# A nanobody against a YbhB/YbcL family protein

The surface this nanobody covers is mostly loop, with prolines and aromatic rings lying among charged side chains. It belongs to a YbhB/YbcL family Raf kinase inhibitor-like protein from a Deltaproteobacteria bacterium. Nothing here is measured: structures and binding effects alike are computational predictions.

Target sequence: MNLTCSRARRLAAITAITGFAGLAGQAAAFTLSSPAFEPGGTIPQKHTCDGSATARERHAADTNAGVSPALVWRDSPSATKAFALVVDDPDTPTGSYVYWVLYDIPASQTSLSEGVARSEELPDGSKQGRNDFRNPFYQGPCPPRGDPLHRFVFTLYALAAPLDLPPAATKTAVMQAINRHKLGKAELIGQYGR

Starting nanobody: QVQLQESGGGLVQAGGSLRLSCATSTHTSHGLAIAWFRQAPGKEREFVAVLMEYYGFTDYANSVKNRFTISRDNAKNTVYLQMNSLKPEDTAVYYCAADPGPKDWDDPSVPFNWGQGTQVTVSS

The predicted pose of the binder on its target:
């Protein structure tokens, strides 16, 4: 009799705690998306080496940079003071080849517009670091013709503080600083093949 | 191992042009990365230019930017170095190398697959 009441009381308390934990556990996760492609979907050609649209970009043909895609994020950690973005191709012989390094994006931002300028420093105070092409700007996907589709992993880091590195910082310096300050990350994967 | 043969070197007056060729013995499915290095008397080999076909880009040493152009003719398995506005300081043995470092393509210690070299002499 008393054990049954104690069990019912424990179950009611567990149910109430579970109900509260369930409500708390429904907080939205930090997510990254693009209006240009679905997660795991094909990156549109305009954002790749096959999509250089301007005469100036084609004049600098050795870059074949493409236009950076728009990005949207939400539900970053509340302590976030800045963001950093790294884009890499994990499907290369080295196991990683970095296409874009962007850091000190203001904490107030929840998006990037398409076509981030090819500049070490941006008007909003964010900066671009050197990718594995040694350029301080976006490089469009350009996997070899005939390869299987390559993944391109967009990783947005929420940071407890700005990295406060100079413009055009090396990828290594940026990643080391990210690791000291990261609060969390959100990933978006696109694919491209030629 | 891919085999490399340079040609097109010679004597040229300052301000002149030469085109070097690097014939490769085979064509890979991923494209063959080819770099040009040069060695002046008494100096170490130094980076000149790279064609990173797998990754879809080229790069140049600052000393040759806007004067030299690297290109490929896939039909002939040949990489070219077009050298314009030549200076006496460009006098060197020019080497092509296969498979430079994918992130350190300007480091001459990384490739071990080299051509025999071709002499370029620029007289004033």
């Amino acid at each position: 009799m008393n054990l049954t009441c104690s069990r019912a009381r424990r179950l009611a308390a567990i149910t109430a705690i579970t109900g509260f934990a369930g409500l708390a556990g429904q907080a939205a996760a930090f997510t990254l998306s693009s209006p240009a492609f679905e997660p795991g979907g094909t990156i549109p050609q305009k954002h790749t080496c096959d999509g250089s649209a301007t005469a100036r970009e084609r004049h600098a043909a050795d870059t074949n940079a493409g236009v950076s895609p728009a990005l949207v994020w939400r539900d970053s950690p509340s302590a976030t003071k800045a963001f950093a973005l790294v884009v890499d191709d994990p499907d290369t012989p080295t196991g990683s080849y970095v296409y874009w390094v962007l850091y000190d994006i203001p904490a107030s931002q929840t998006s990037l517009s398409e076509g981030v300028a090819r500049s070490e420093e941006l008007p909003d105070g964010s900066k671009q670091g050197r990718n594995d092409f040694r350029n301080p700007f976006y490089q469009g996907p350009c996997p070899p013709r005939g390869d299987p589709l390559h993944r391109f992993v967009f990783t947005l880091y929420a940071l407890a503080a700005p990295l406060d590195l100079p413009p055009a910082a090396t990828k290594t310096a940026v990643m080391q600083a990210i690791n000291r300050h990261k609060l969390g990350k959100a990933e978006l994967i696109g694919q491209y093949g030629r | 191992q891919v085999q490399l043969q340079e040609s097109g070197g010679g004597l040229v007056q300052a301000g002149g042009s030469l085109r070097l060729s690097c014939a490769t013995s085979t064509h890979t499915s991923h494209g063959l990365a080819i770099a040009w290095f040069r060695q002046a008397p008494g100096k170490e080999r130094e980076f000149v230019a790279v064609l990173m076909e797998y990754y879809g880009f080229t790069d140049y040493a600052n000393s040759v930017k806007n004067r030299f152009t690297i290109s490929r003719d896939n039909a002939k398995n040949t990489v070219y170095l077009q050298m314009n506005s030549l200076k006496p300081e460009d006098t060197a043995v020019y080497y092509c190398a296969a498979d430079p470092g994918p992130k350190d393509w300007d480091d001459p210690s990384v490739p071990f697959n080299w051509g025999q070299g071709t002499q370029v002499t620029v007289s004033s």

Numbering is sequential along each chain, not by an antibody scheme. Each step mutates the baseline, the best binder so far, and is compared with it.

## The binding loops and target Tyr97 and Arg134

Step 1 puts arginine in place of Ser29 in CDR1 and glutamate in place of Asp106 in CDR3. Ser29 has no steady contact, while Asp106 forms a salt bridge with target Arg134. The mutant is predicted to bind far less avidly than the baseline and is dropped. No reliable pose emerges. Glutamate keeps the charge but may be too long, or the arginine may be responsible.

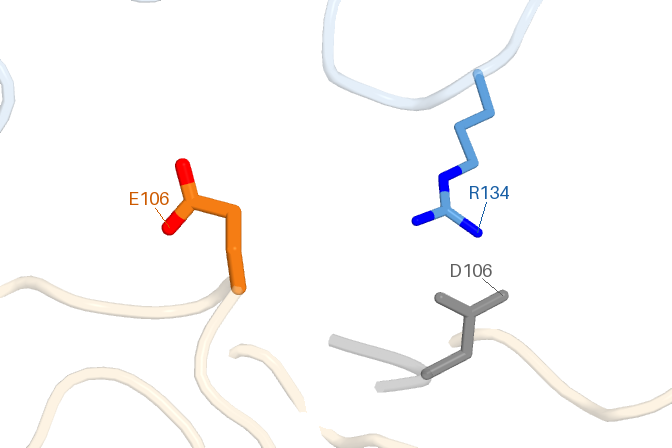
Glutamate in place of Asp106 near target Arg134, overlaid on the earlier pose, with the old side chain gray, the new one orange and target residues blue. The close-ups each come from a single predicted structure, whose polar contacts are dashed; the discussion ignores those that don't recur across predictions.

Step 2 puts aspartate in place of Gly56 in CDR2 and methionine in place of Pro102 in CDR3. Gly56 grazes target Asp62; Pro102 rests on target Thr94 and hydrogen-bonds through its backbone to target Tyr97. With these mutations, the target is expected to find the binder a tighter partner, and both are kept. Met102 retains the backbone bond and lies against target Tyr97, while Asp56 has no steady partner. Some packing on target Thr92 and Asp132 is lost, and binder Asp106 gains packing on target Arg134. Flexible methionine may suit the aromatic ring, though neither mutation is tested alone.

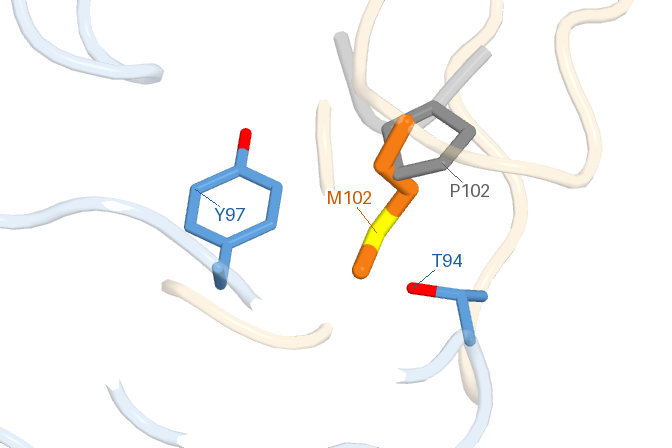
Methionine in place of Pro102, with target Thr94 and Tyr97.

Step 3 puts phenylalanine in place of Tyr55 in CDR2 and aspartate in place of Gly101 in CDR3. Tyr55 lies against target Tyr97 and Phe133; Gly101 brushes target Thr94 and Tyr97. The predicted effect is a tighter hold, making this the baseline. Phe55 keeps the aromatic contacts and adds target Thr92, while Asp101 only skims target Thr94. Shedding the hydroxyl may suit this largely nonpolar patch, although the aspartate could also help by restricting the loop.

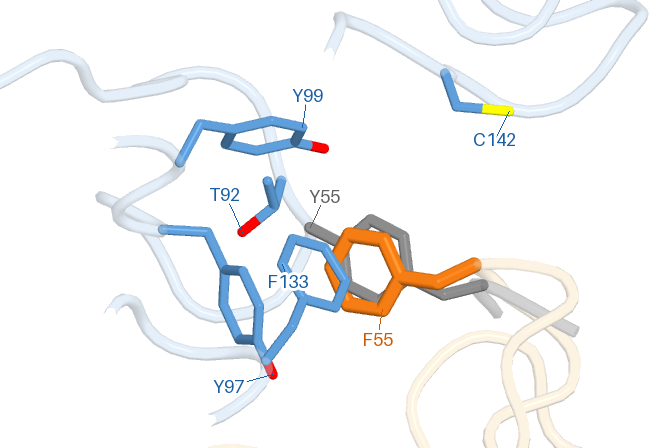
Phenylalanine in place of Tyr55, with target Thr92, Tyr97 and Phe133.

Step 4 puts leucine in place of Asp101 and proline in place of Asp106. Asp101 skims target Thr94, and in this baseline Asp106 forms salt bridges with target Arg130 and Arg134. The pair appears detrimental to predicted binding and is set aside. In a shifted pose, Leu101 packs against target Thr94 and takes over the backbone bond to target Tyr97. Pro106 still touches target Arg134, but the salt bridges vanish, as does the hydrogen bond from binder Tyr54 to target Asp147. The new packing probably cannot repay these polar losses.

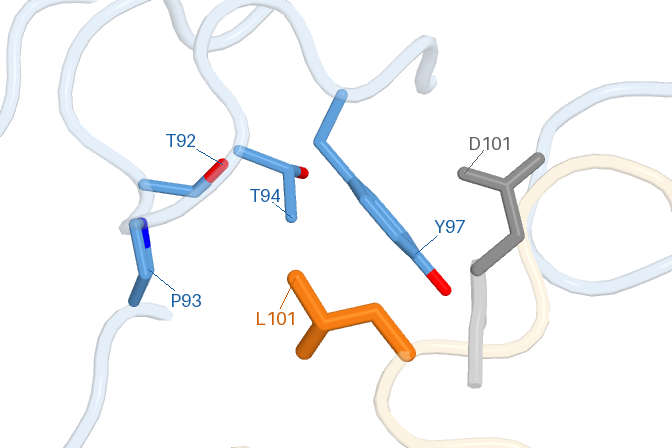
Leucine in place of Asp101 near target Thr94 and Tyr97, with the old binder overlaid on the new pose.

## The CDR2 aromatics and the target's prolines

Step 5 puts lysine in place of Tyr54 and asparagine in place of Asp101. Tyr54, in CDR2, rests on target Pro93 and Pro144 and hydrogen-bonds to target Asp147 and His150; Asp101 hardly reaches target Thr94. Were the binder to take on both, the predicted result would be a large loss of binding, so the baseline stands. The complex cannot be modelled with confidence. Lysine could in principle pair with an aspartate, but it lacks the flat ring that probably suits the prolines.

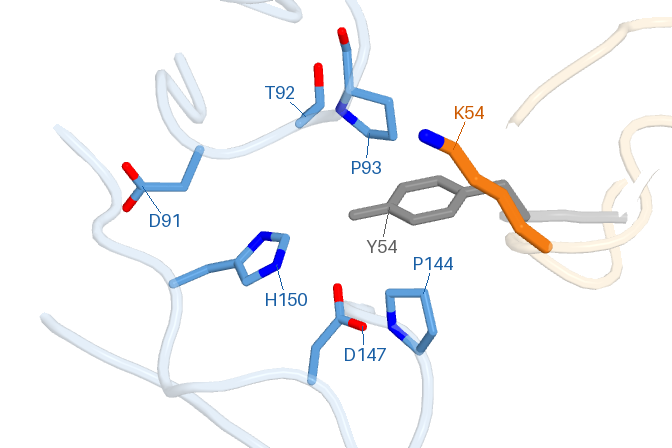
Lysine in place of Tyr54, overlaid on the earlier pose, with target Pro93, Pro144, Asp147 and His150.

Step 6 puts glutamate in place of Tyr54, at that same proline patch, and leucine in place of Phe55, which touches target Thr92, Tyr97 and Phe133. This mutant is expected to bind far less avidly and is discarded. No dependable pose is found. Removing neighbouring rings probably costs packing, and glutamate may also repel target Asp147.

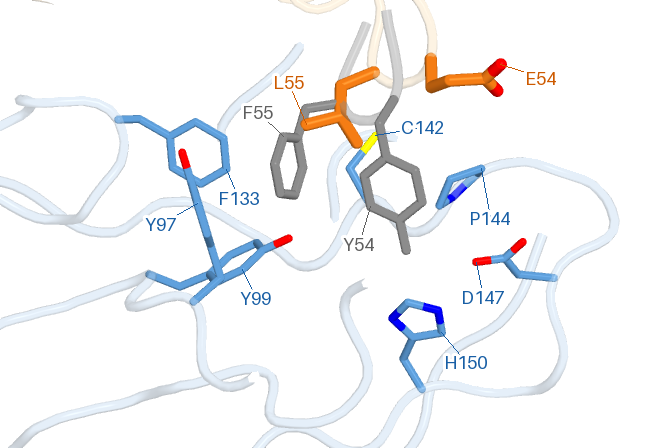
Glutamate in place of Tyr54 and leucine in place of Phe55, overlaid on the earlier pose, with target Tyr97, Phe133, Pro144 and Asp147.

Step 7 puts proline in place of Phe55, amid the target's aromatic patch, and valine in place of Asp101, beside target Thr94. The target is predicted to find this a far looser partner, and neither mutation is kept. The pose is too uncertain to show contacts. Proline removes the aromatic surface and constrains the backbone, which might distort CDR2; the valine's share is unknown.

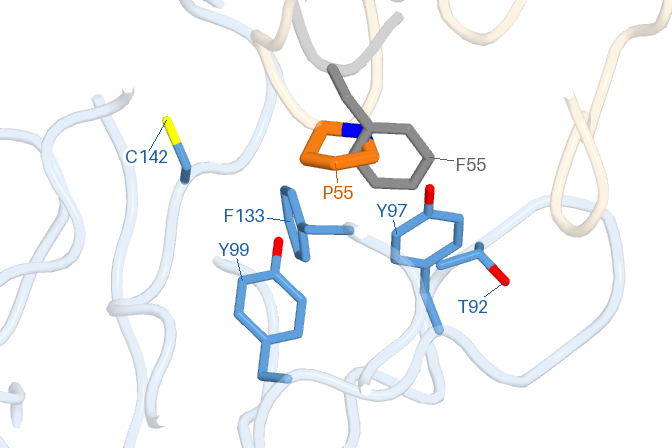
Proline in place of Phe55, with target Thr92, Tyr97 and Phe133.

## The rim of the interface

Step 8 puts lysine in place of Gly31 in CDR1 and asparagine in place of Asp104 in CDR3. Gly31 makes no lasting contact, and Asp104 grazes target Arg134. The computed hold on the target is tighter, and both join the baseline. Lys31 now lies against target Pro93, while Asn104 remains a glancing contact. Lysine's long hydrocarbon stem may extend the packing around the proline, though removing the charge at 104 could matter too.

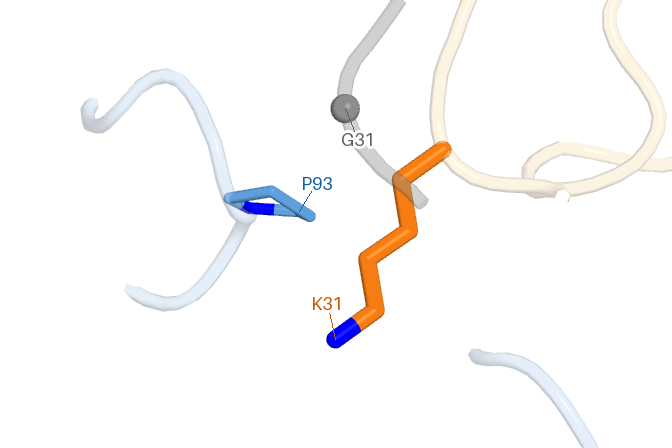
Lysine in place of Gly31, with target Pro93.

Step 9 puts threonine in place of Pro100 and glycine in place of Val110, both in CDR3. Pro100 brushes target Thr94, and Val110 has no regular partner on the target. The pair appears about neutral for predicted binding and is not carried forward. Neither new residue gains a contact, which may explain the tolerance. Binder Lys31 loses its packing on target Pro93, suggesting that this contact is dispensable.

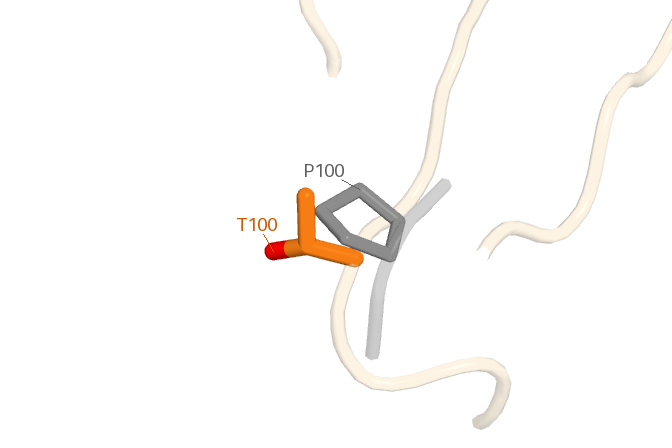
Threonine in place of Pro100, with no target residue near enough to draw.

Step 10 puts glutamate in place of both Asp56 and Asp59 in CDR2, which lightly touch target Arg58 and Phe133, respectively. Were the binder to adopt them, predicted binding would hardly change, so the baseline stays. Glu56 gains a salt bridge with target Arg194 and bonds through its backbone to target His59; Glu59 skims target Ala61 and Asn135. The added contacts do not explain the flat result, although exposed charge pairs often barely repay the cost of shedding water.

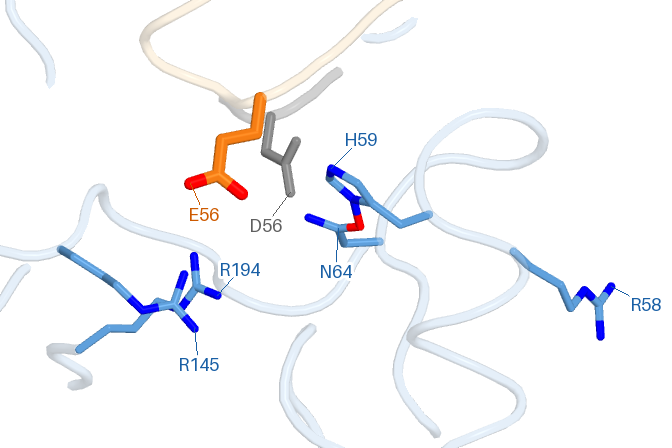
Glutamate in place of Asp56, with target Arg58, His59 and Arg194.

## The CDR2 and CDR3 contact faces

Step 11 puts phenylalanine in place of Tyr54 and methionine in place of Phe57. Tyr54 bonds to target Asp147 and His150 from its seat on the prolines; Phe57 leans on target Phe133. The mutant is predicted to bind far less avidly and is dropped. Phe54 keeps the proline packing without the hydrogen bonds, and Met57 touches target Phe133 and Gln139. Binder Met52, Phe55 and Lys103 also lose contacts. This suggests that the tyrosine hydroxyl matters, but losing the ring at 57 may contribute.

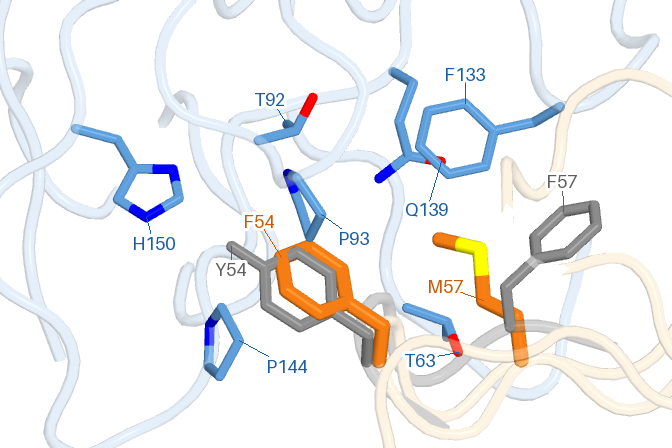
Phenylalanine in place of Tyr54 and methionine in place of Phe57, with target Pro93, Phe133, Gln139, Pro144 and His150.

Step 12 puts threonine in place of Tyr54, on the target's prolines, and leucine in place of Asp106, the salt-bridge partner of target Arg134. With both built in, the target is expected to find the binder a far looser partner, and the baseline is retained. There is no trustworthy pose. Threonine is probably too short to place its hydroxyl as tyrosine does, and leucine cannot pair with a charge.

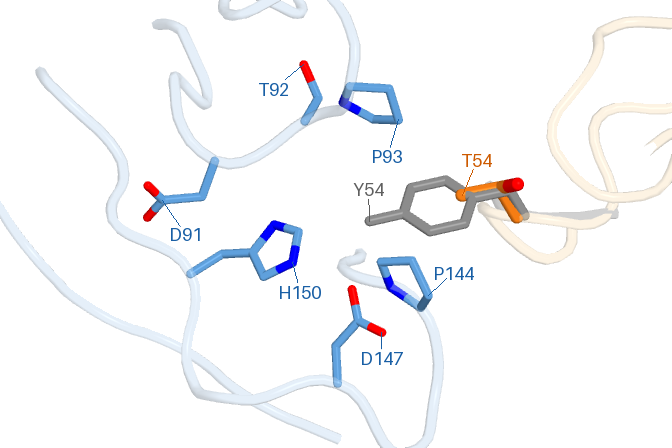
Threonine in place of Tyr54, overlaid on the earlier pose, with target Pro93, Pro144, Asp147 and His150.

Step 13 puts glutamine in place of Asp101, which skims target Thr94, and threonine in place of Lys103 in CDR3. Lys103 hydrogen-bonds to the backbone of target Thr94 and Ser96, lies along target Tyr97, and bonds through its own backbone to target Arg134. The predicted hold is looser, so neither is kept. Gln101 still only skims the surface. Thr103 preserves the contacts with target Tyr97 and Arg134 but not the bonds to the target's backbone, probably for lack of reach. Binder Tyr54 also loses its bond to target His150.

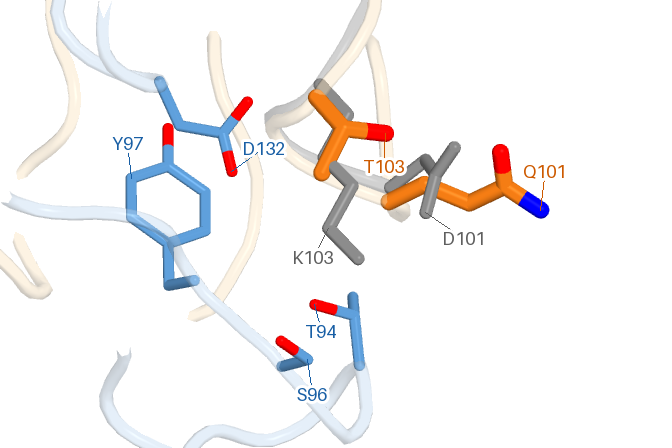
Threonine in place of Lys103 and glutamine in place of Asp101, with target Thr94, Ser96, Tyr97 and Asp132.

Step 14 puts tryptophan in place of Met102, whose backbone bonds to target Tyr97, and methionine in place of Lys103, which reaches target Thr94 and Ser96. The pair appears strongly detrimental to predicted binding and is discarded. The pose moves, with Trp102 against target Thr92, Pro93 and Tyr97, and Met103 against target Tyr97 and Asp132. Methionine cannot replace the hydrogen bonds of lysine's amine. The bulky tryptophan may also displace its neighbours: binder Lys31 and Tyr54 leave target Pro93, and Tyr54 releases target Asp147.

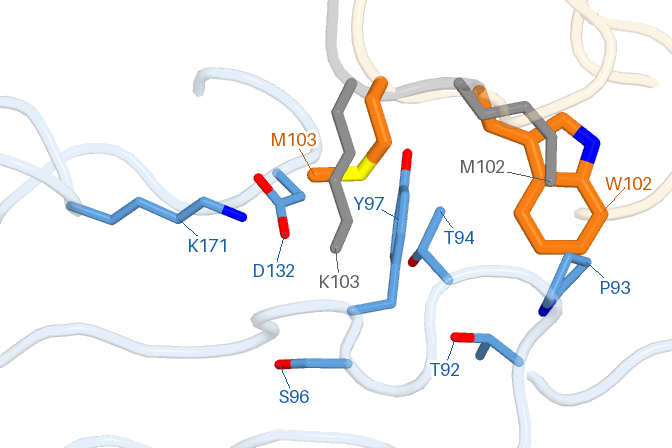
Methionine in place of Lys103 and tryptophan in place of Met102, with target Pro93, Thr94, Ser96 and Tyr97.

Step 15 puts aspartate in place of Tyr54 and leucine in place of Phe55, the rings covering the target's proline and aromatic patches. Taking on both would bring a large predicted loss of binding, so the baseline stands. The binder settles differently, with Asp54 touching target Pro144 and bonding through its backbone to target Arg145 and Arg194. Leu55 meets target Phe133 and Pro144. These contacts apparently cannot replace the ring packing and the bonds to target Asp147 and His150.

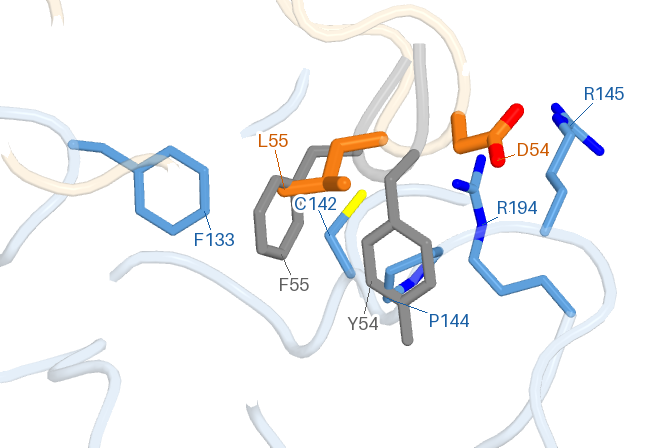
Aspartate in place of Tyr54 and leucine in place of Phe55 near target Phe133, Pro144, Arg145 and Arg194, with the old binder overlaid on the new pose.

Step 16 puts tryptophan in place of Tyr54, the partner of target Asp147 and His150, and asparagine in place of Lys103, the partner of target Thr94 and Ser96. The mutant is predicted to bind far less avidly and is set aside. All those hydrogen bonds disappear. Trp54 still touches target Pro144 and bonds through its backbone to target Arg194, but leaves target Pro93; Asn103 keeps target Tyr97 and Arg134. Tryptophan may be too large for its site and asparagine too short.

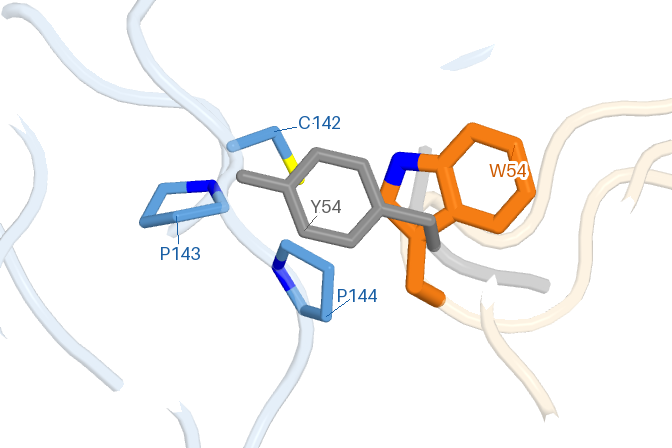
Tryptophan in place of Tyr54 near target Cys142, Pro143 and Pro144, with the old binder overlaid on the new pose.

## The whole interface

The best design is the baseline from step 8, carrying Lys31, Phe55, Asp56, Asp101, Met102 and Asn104. It is predicted to bind far better than the starting nanobody, and its interface is modelled with confidence.

Final nanobody: QVQLQESGGGLVQAGGSLRLSCATSTHTSHKLAIAWFRQAPGKEREFVAVLMEYFDFTDYANSVKNRFTISRDNAKNTVYLQMNSLKPEDTAVYYCAADPDMKNWDDPSVPFNWGQGTQVTVSS

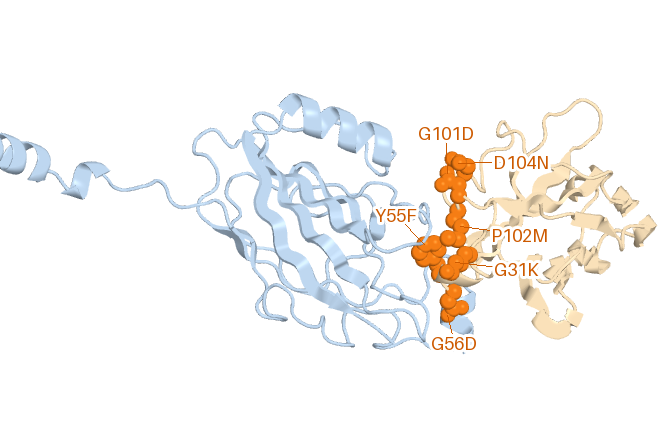
The final complex, with the target pale blue, the binder pale orange and side chains that differ from the start as orange spheres.

The predictions favor an aromatic CDR2. Tyrosine at 54 offers a ring for target Pro93 and Pro144 and a hydroxyl for target Asp147 and His150; every variant replacing it fares far worse. Phenylalanine at 55 fits against target Thr92, Tyr97 and Phe133, and binder Met52, Phe57 and Trp105 also cover target Phe133. In CDR3, the predictions favor lysine at 103, a donor long enough to reach the target's backbone, and aspartate at 106 opposite target Arg134. Methionine at 102 and lysine at 31 accompany predicted gains.

Because the mutations come in pairs, these individual preferences remain inferences. The predictions argue against removing the CDR2 rings, shortening or neutralizing Lys103, and trading the salt bridge at 106 for nonpolar packing. Binder positions 56, 59, 100 and 110 appear more tolerant of change.